Nanobody design against a bacterial cyclase

The target is a bacterial cyclase, or possibly one domain of it: MPFVVRIEHSVPSFEKWKQAFDGDPADRKGSGVRRYQILRPQDDPNYVMIDLEFDTAGDAERFLRALERIWSGAGKAFMHNARARVAARVEAKEL

The starting nanobody, numbered sequentially like the target: QVQLQESGGGLVQPGGSLRLSCAASGTTFKDNSVGWYRQAPGKERELVASIFIGDLTFYAESVEGRFTISRDNVKNTLYLQMNSLKPEDTAMYYCRDFKTESWGQGTQVTVSS

Computed backbone of the complex, before any changes:
């Protein structure tokens, strides 16, 4: 059953934040992230919403704890006010 | 072709120190996020430390304050200085280049009284 870490936070500069995200300090692929997407609200260019997909809740929870350590440390230079939750995917369909 | 070669493992008493090295060819560490993983017998491989965006670092909670990751961009070599070693640090240690998704062959660290 796929699991999702759903994240949102502000970014003073999307471009600088995206460079840090691409730096991948906790090794998304090696930590079990299978797919991810980054969304920006149409009405707020300084905000991001991110879904990270995992095969197991354990991998999702471990990766979220690693992200929380990044957010409280080096991440402060790039983003603020992070909120996140681990969710189980109940349904996904293409119509 | 990317090649990563770890060295510097060995047998050490608790409280001791070791310095691991990882020499790279076919990739340039200064441009990549890179790190150290470890795998103890019967356990999954876990991320120990990484360097990203030049000099920013990340450490697993279990090693923070005891281990220091660094790199030498002239030698294209990644290091892990391991101090205050504990029996729980016993594992095969692997170098990984996150951009190329490459692994080394590993170097064994054994901490025993």
């Amino acid at each position: 059953m796929p699991f999702v870490v759903r994240i949102e936070h502000s970014v003073p500069s999307f471009e600088k934040w995206k460079q840090a995200f691409d730096g991948d300090p906790a090794d998304r692929k090696g930590s079990g992230v299978r797919r991810y997407q980054i969304l920006r609200p149409q009405d707020d260019p300084n905000y991001v919403m991110i879904d990270l997909e995992f095969d197991t809740a354990g991998d999702a929870e471990r990766f979220l704890r690693a992200l929380e350590r990044i957010w409280s440390g080096a991440g402060k230079a790039f983003m603020h006010n992070a909120r996140a939750r681990v969710a189980a995917r109940v349904e996904a369909k293409e119509l | 072709q990317v090649q990563l070669q770890e060295s510097g493992g060995g047998l050490v008493q608790p409280g001791g120190s070791l310095r691991l090295s990882c020499a790279a060819s076919g990739t340039t560490f200064k441009d990549n996020s890179v790190g150290w993983y470890r795998q103890a017998p019967g356990k999954e491989r876990e991320l120990v430390a990484s360097i990203f965006i030049g000099d920013l670092t990340f450490y697993a909670e279990s090693v923070e304050g005891r281990f220091t990751i660094s790199r030498d961009n002239v030698k294209n070599t990644l290091y892990l200085q391991m101090n205050s070693l504990k029996p729980e640090d016993t594992a095969m240690y692997y170098c990984r280049d996150f951009k190329t998704e490459s692994w080394g062959q590993g170097t064994q660290v054994t901490v025993s009284s």

All structures and outcomes here are computed predictions, and none has been measured.

1. Problem: What does p.Arg96Phe/p.Phe98Arg, in the nanobody's CDR3, do to the starting design? Solution: It is predicted to stabilize the complex greatly, and becomes the working design. Position 96 gives up its salt bridge to target Asp27. But where Phe98 only packed against Asp27, Arg98 forms salt bridges with target Asp24 and Asp27 and hydrogen-bonds to the backbone of Gly23 and Asp24. CDR2 gains packing too. Arginine probably reaches this acidic loop better from position 98, though neither change is tested alone.

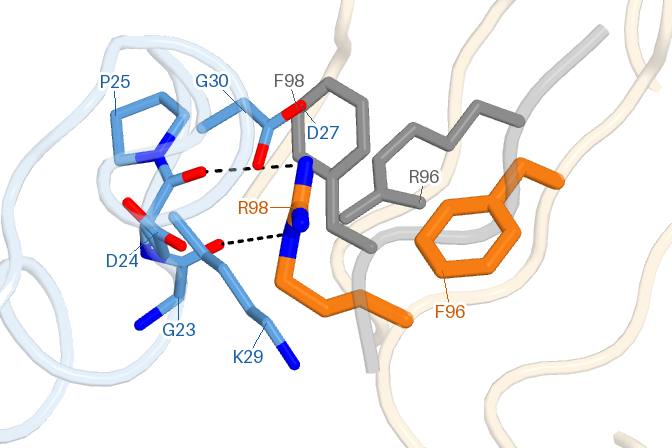
The changes p.Arg96Phe/p.Phe98Arg near target Gly23, Asp24 and Asp27, with old side chains gray, new ones orange and target residues blue. In every panel, a dashed line is a polar contact in that particular model; the text goes by what most predictions agree on, which may be fewer bonds.

2. Problem: How does p.Ser50Asn/p.Phe52Ile, in CDR2, compare with the working design? Solution: It ranks about the same and is not kept. Asn50, like serine, touches target Pro25 and hydrogen-bonds to its backbone. Ile52 retains the phenylalanine's contact with Pro25 and adds target Ala20 and Gly23. Losses elsewhere, including the salt bridge from binder Arg98 to target Asp27, may offset that packing.

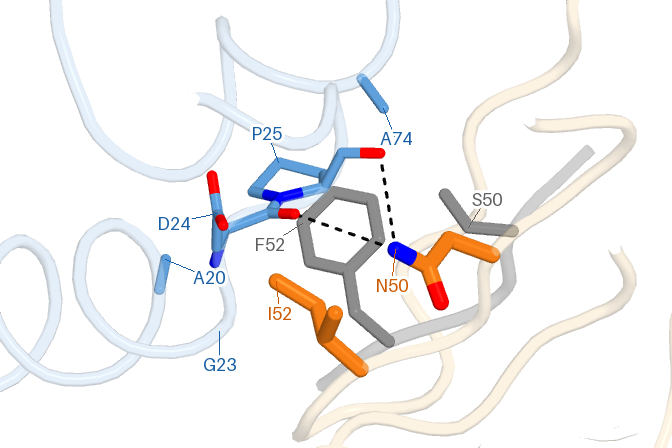
The changes p.Ser50Asn/p.Phe52Ile beside target Ala20, Gly23 and Pro25.

3. Problem: What follows from p.Leu56Phe/p.Phe58Ile, also in CDR2? Solution: The design scores far below the working design and is dropped. Leu56 lay against target Ala74 and Phe78, and Phe58 against target Pro25, Ala26, Ala66, Arg69 and Ile70. The variant cannot be placed reliably, so its contacts are unknown. Both new residues are hydrophobic, which suggests that shape also matters on this surface.

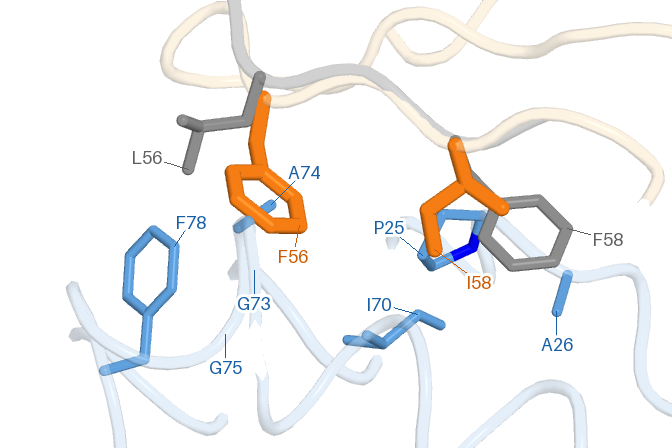
The changes p.Leu56Phe/p.Phe58Ile laid onto the earlier pose, near target Pro25, Ile70, Ala74 and Phe78.

4. Problem: How does p.Asp31Tyr/p.Phe58Leu/p.Arg98Tyr, with a change in each CDR, fare? Solution: It ranks far worse and is set aside. The nanobody adopts a different pose, with Leu58 against target Gln19 and Phe78. Tyr98 rests on target Pro25 and lacks the charge for arginine's salt bridges, while position 31 has no stable contact before or after. Losing the original contacts at 58 and 98 together may explain the move.

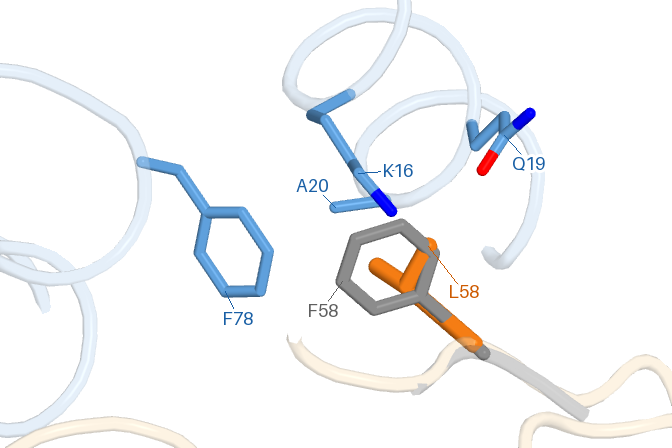
The change p.Phe58Leu near target Gln19 and Phe78, with the old binder laid onto the new pose.

5. Problem: What is the effect of p.Ser33Val in CDR1? Solution: The nanobody is predicted to bind more weakly, so Ser33 stays. Serine both touches target Gly23 and hydrogen-bonds to its backbone, whereas valine only touches it. With no hydroxyl, valine probably leaves that polar backbone group without a good partner.

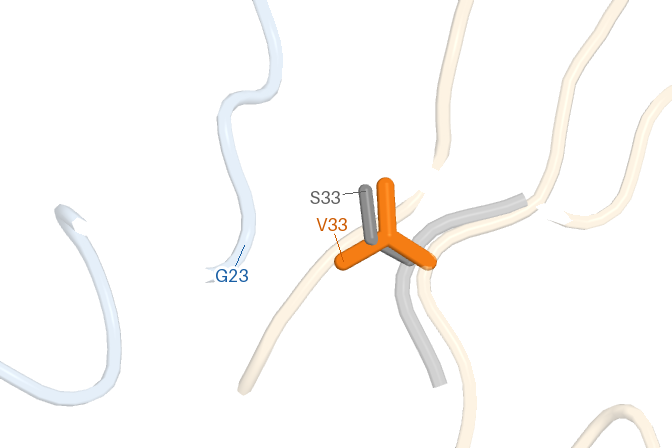
The change p.Ser33Val next to target Gly23.

6. Problem: Where does p.Ser50Thr, in CDR2, place the design? Solution: It scores above the working design and replaces it. Thr50 makes the same backbone hydrogen bond and packing contact with target Pro25 as serine, so the contacts do not explain the gain. The added methyl group may fill space or steady the hydroxyl.

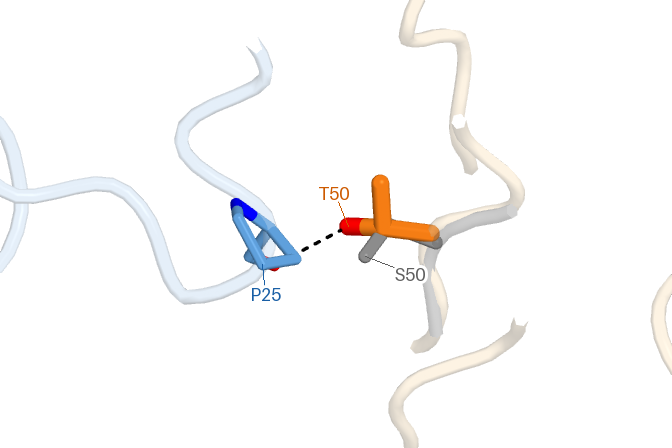
The change p.Ser50Thr next to target Pro25.

7. Problem: What happens with p.Thr50Ile/p.Leu56Asn/p.Tyr59His, all in CDR2? Solution: The combination is predicted to destabilize the complex greatly and is discarded. No dependable pose emerges. Isoleucine lacks the hydroxyl that Thr50 offered target Pro25, and asparagine is polar where Leu56 met the nonpolar target Ala74 and Phe78, so either could contribute. Tyr59 bonded to target Arg69 through its own backbone, which histidine could in principle also do.

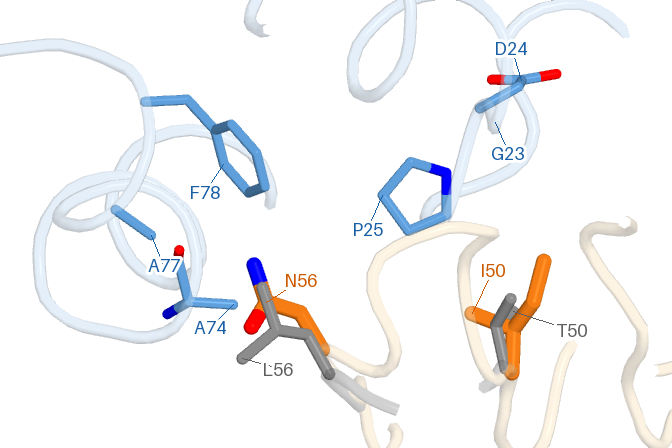
The changes p.Thr50Ile/p.Leu56Asn laid onto the earlier pose, near target Pro25, Ala74 and Phe78.

8. Problem: How does p.Phe52Trp/p.Tyr59Asn/p.Phe96Arg, spanning CDR2 and CDR3, compare? Solution: It is predicted to bind more tightly, and all three changes enter the working design. Trp52 packs against target Ala20 and Pro25, where phenylalanine met Pro25 and Ala74. Asn59 keeps the backbone hydrogen bond to target Arg69. The restored Arg96 regains a salt bridge to target Asp27, although binder Arg98 loses its bond to target Gly23. Both the larger ring and the extra positive charge plausibly help, but their shares cannot be separated.

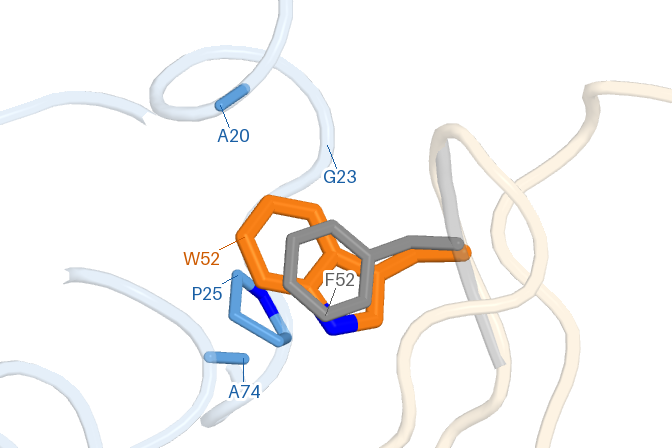
The change p.Phe52Trp among target Ala20, Gly23, Pro25 and Ala74.

9. Problem: What comes of p.Leu56Ile/p.Phe58Asp/p.Arg98Lys, in CDR2 and CDR3? Solution: The design ranks far worse and is not kept. Ile56 preserves leucine's contacts. Asp58 forms a salt bridge with target Arg69 but gives up the ring's broad packing. Lys98 merely touches target Asp24, without arginine's salt bridges or backbone hydrogen bond. A new charge pair apparently cannot repay these losses, and lysine may be a poor substitute for the branched guanidinium group.

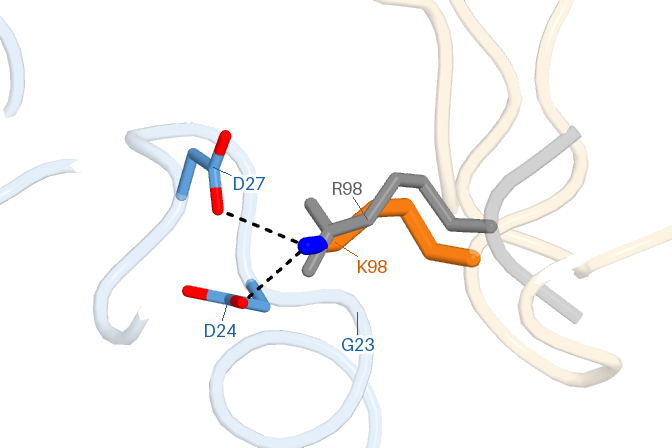
The change p.Arg98Lys beside target Gly23, Asp24 and Asp27.

10. Problem: What does p.Phe58Leu do on its own in CDR2? Solution: It is predicted to destabilize the complex, and Phe58 remains. Leucine still meets target Pro25, Ala26 and Ile70 but no longer reaches Ala66 or Arg69. Binder Trp52 rearranges its contacts, gaining a hydrogen bond to the backbone of target Ala20. The smaller leucine seems to fill the space between the target's loop and helix less completely.

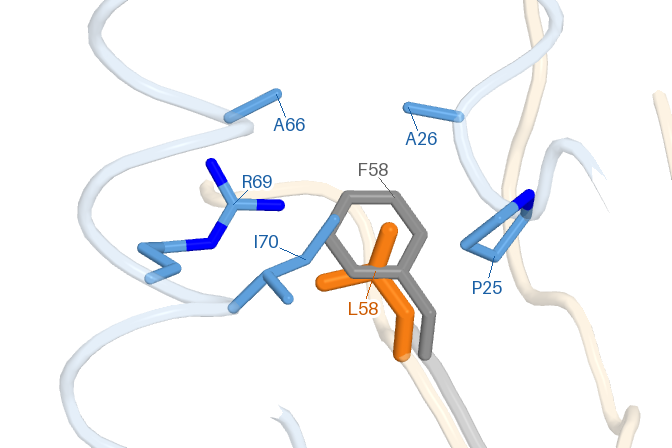
The change p.Phe58Leu among target Pro25, Ala26, Ala66, Arg69 and Ile70.

11. Problem: How does the CDR2 pair p.Ile53Tyr/p.Phe58Val fare? Solution: It scores far below the working design and is dropped. Tyr53 touches the same target residues as isoleucine: Gln19, Ala20 and Phe78. Val58 retains only target Ile70 from the patch that phenylalanine covered. That lost packing is the likelier cause, although a cost from the tyrosine cannot be excluded.

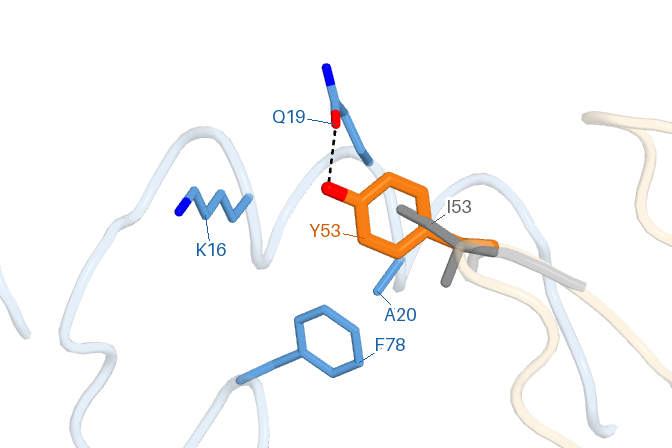
The change p.Ile53Tyr near target Gln19, Ala20 and Phe78.

12. Problem: What results from p.Thr50Ala/p.Arg96Phe, in CDR2 and CDR3? Solution: This nanobody is predicted to bind much more weakly, so neither change is kept. Ala50 still rests against target Pro25 but loses the hydrogen bond to its backbone. Phe96 makes no lasting contact, whereas arginine paired with target Asp27. Each change removes a polar link to the same loop, and both may contribute.

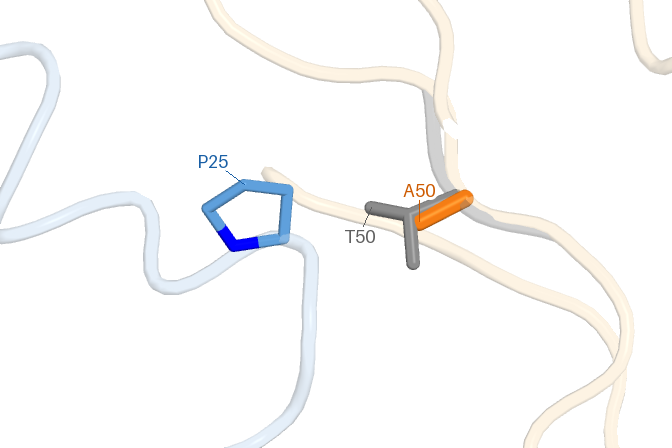
The change p.Thr50Ala next to target Pro25.

13. Problem: Where does p.Leu56Gly/p.Phe58Tyr/p.Arg96Thr, again in CDR2 and CDR3, rank? Solution: It ranks worse, and the working design stands. Gly56 only grazes target Ala74 and loses target Phe78, while Thr96 forfeits the salt bridge to target Asp27. Tyr58 keeps the phenylalanine's contacts except for target Arg69. Retaining a ring there, along with new contacts from binder Trp52, may limit the damage.

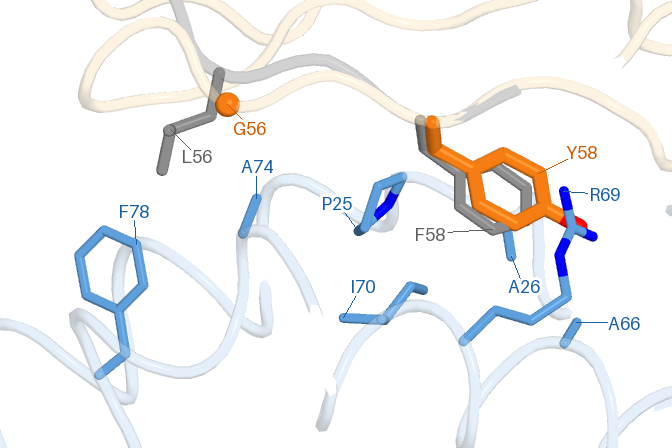
The changes p.Leu56Gly/p.Phe58Tyr near target Pro25, Arg69, Ile70, Ala74 and Phe78.

14. Problem: What is the effect of p.Ser33Thr in CDR1? Solution: The design scores about level with the working design, which keeps serine. Thr33 preserves both the packing and the backbone hydrogen bond at target Gly23, though binder Tyr37 loses its packing against target Asp27. Threonine resembles valine in shape, so comparison with design 5 points to the hydroxyl as the useful feature.

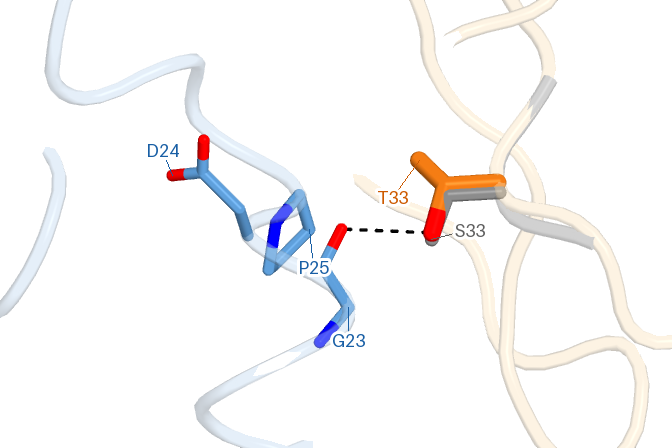
The change p.Ser33Thr beside target Gly23, Asp24 and Pro25.

15. Problem: How does the complex respond to p.Thr50Trp in CDR2? Solution: The change is predicted to destabilize it severely and is discarded. Thr50 sat against target Pro25 and bonded to its backbone, but the variant has no trustworthy pose from which to read contacts. A bulky indole probably cannot fit a site that accepts serine, threonine and asparagine.

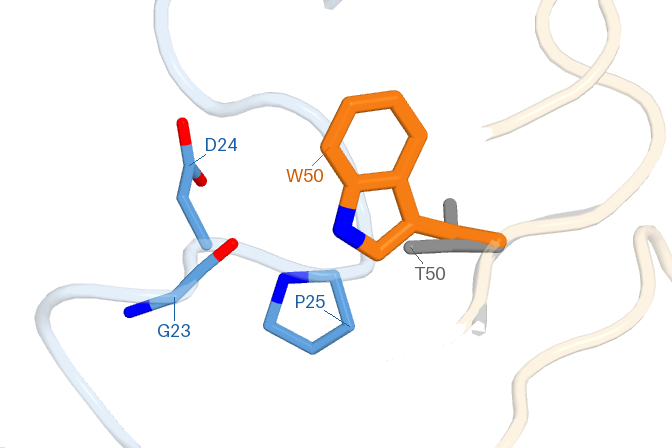
The change p.Thr50Trp laid onto the earlier pose, beside target Gly23, Asp24 and Pro25.

16. Problem: What follows from p.Ser33Tyr/p.Leu56Gln, in CDR1 and CDR2? Solution: The pair ranks far worse and is set aside. Tyr33 touches target Gly23 without serine's hydrogen bond, and Gln56 keeps target Ala74 but loses Phe78. The salt bridge from binder Arg98 to target Asp27 also disappears. Bulk beside the loop and polarity against the hydrophobic helix surface are both plausible causes.

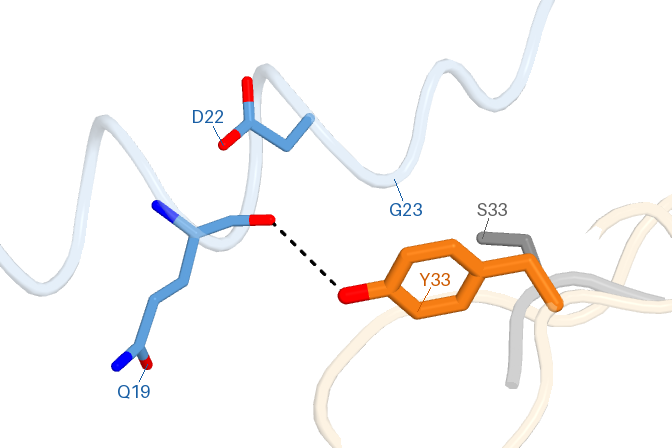
The change p.Ser33Tyr near target Gln19, Asp22 and Gly23.

17. Problem: What does p.Phe58Ile do alone in CDR2? Solution: The variant is predicted to bind far more weakly, so Phe58 stays. Like leucine, isoleucine holds target Pro25, Ala26 and Ile70 and loses Ala66 and Arg69. The contacts do not show why its penalty is larger. Branching close to the backbone, which valine shares, may suit this site poorly.

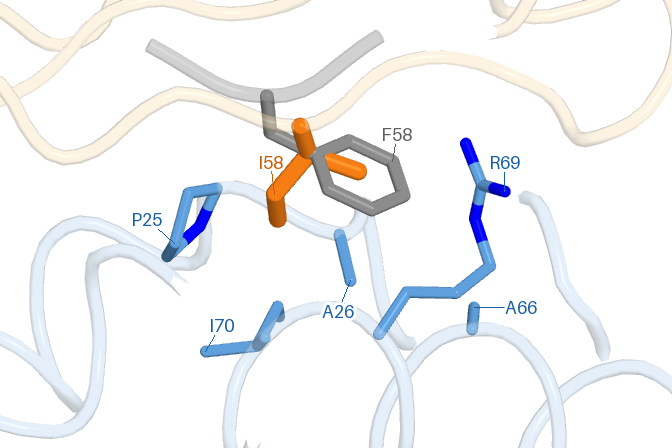
The change p.Phe58Ile among target Pro25, Ala26, Ala66, Arg69 and Ile70.

18. Problem: How does p.Leu56Phe fare alone in CDR2? Solution: It ranks about the same and is not adopted. Phe56 keeps leucine's contacts with target Ala74 and Phe78 and adds Ala77, while binder Arg98 loses its packing against target Asp24. The site appears to tolerate a larger hydrophobic group. Together with design 17, this suggests that position 58 drives the loss in design 3.

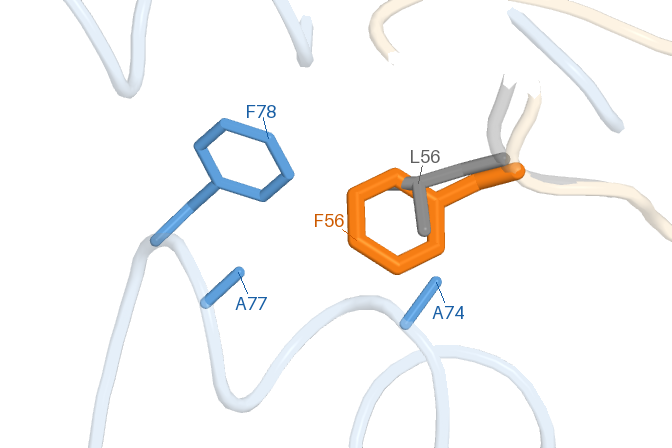
The change p.Leu56Phe beside target Ala74, Ala77 and Phe78.

The best overall is design 8, which ranks far better than the start and has a confidently predicted interface. Its net changes are p.Ser50Thr/p.Phe52Trp/p.Tyr59Asn/p.Phe98Arg, since position 96 returns to arginine.

Its sequence: QVQLQESGGGLVQPGGSLRLSCAASGTTFKDNSVGWYRQAPGKERELVATIWIGDLTFNAESVEGRFTISRDNVKNTLYLQMNSLKPEDTAMYYCRDRKTESWGQGTQVTVSS

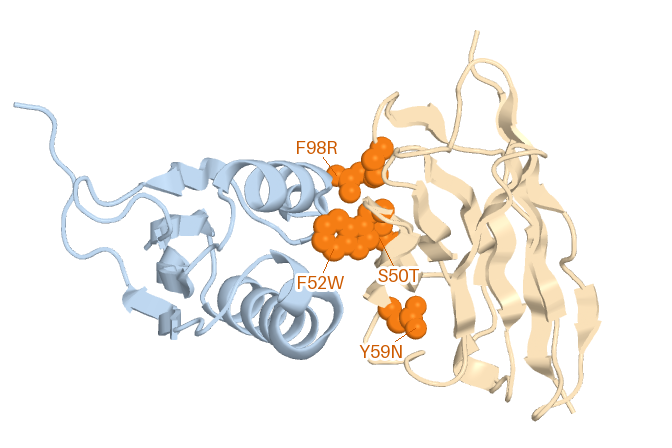
The whole final complex, with the target pale blue, the binder pale orange and side chains that differ from the start as orange spheres.

The predictions favor a binder that meets the target's Gly23 to Asp27 stretch with positive charge and small hydrogen-bonding side chains. Arginines at binder positions 96 and 98 pair with the aspartates, supported by framework Tyr37. Serine or threonine suits position 33, and threonine does best at 50, each bonding to the target backbone.

Beside these polar links, they favor hydrophobic packing. Binder Phe58 spans the target's loop and helix, and leucine or phenylalanine at 56 covers target Ala74 and Phe78. Binder Trp52 and Ile53 extend the packing around target Ala20, while position 59 makes its contact through the backbone.

The predictions disfavor aliphatic replacements for Phe58, a bulky residue at 50 and loss of the hydroxyl at 33. Designs that remove either arginine from the final pair, or put glycine or a polar residue at 56, also rank worse, although that evidence comes only from combined changes.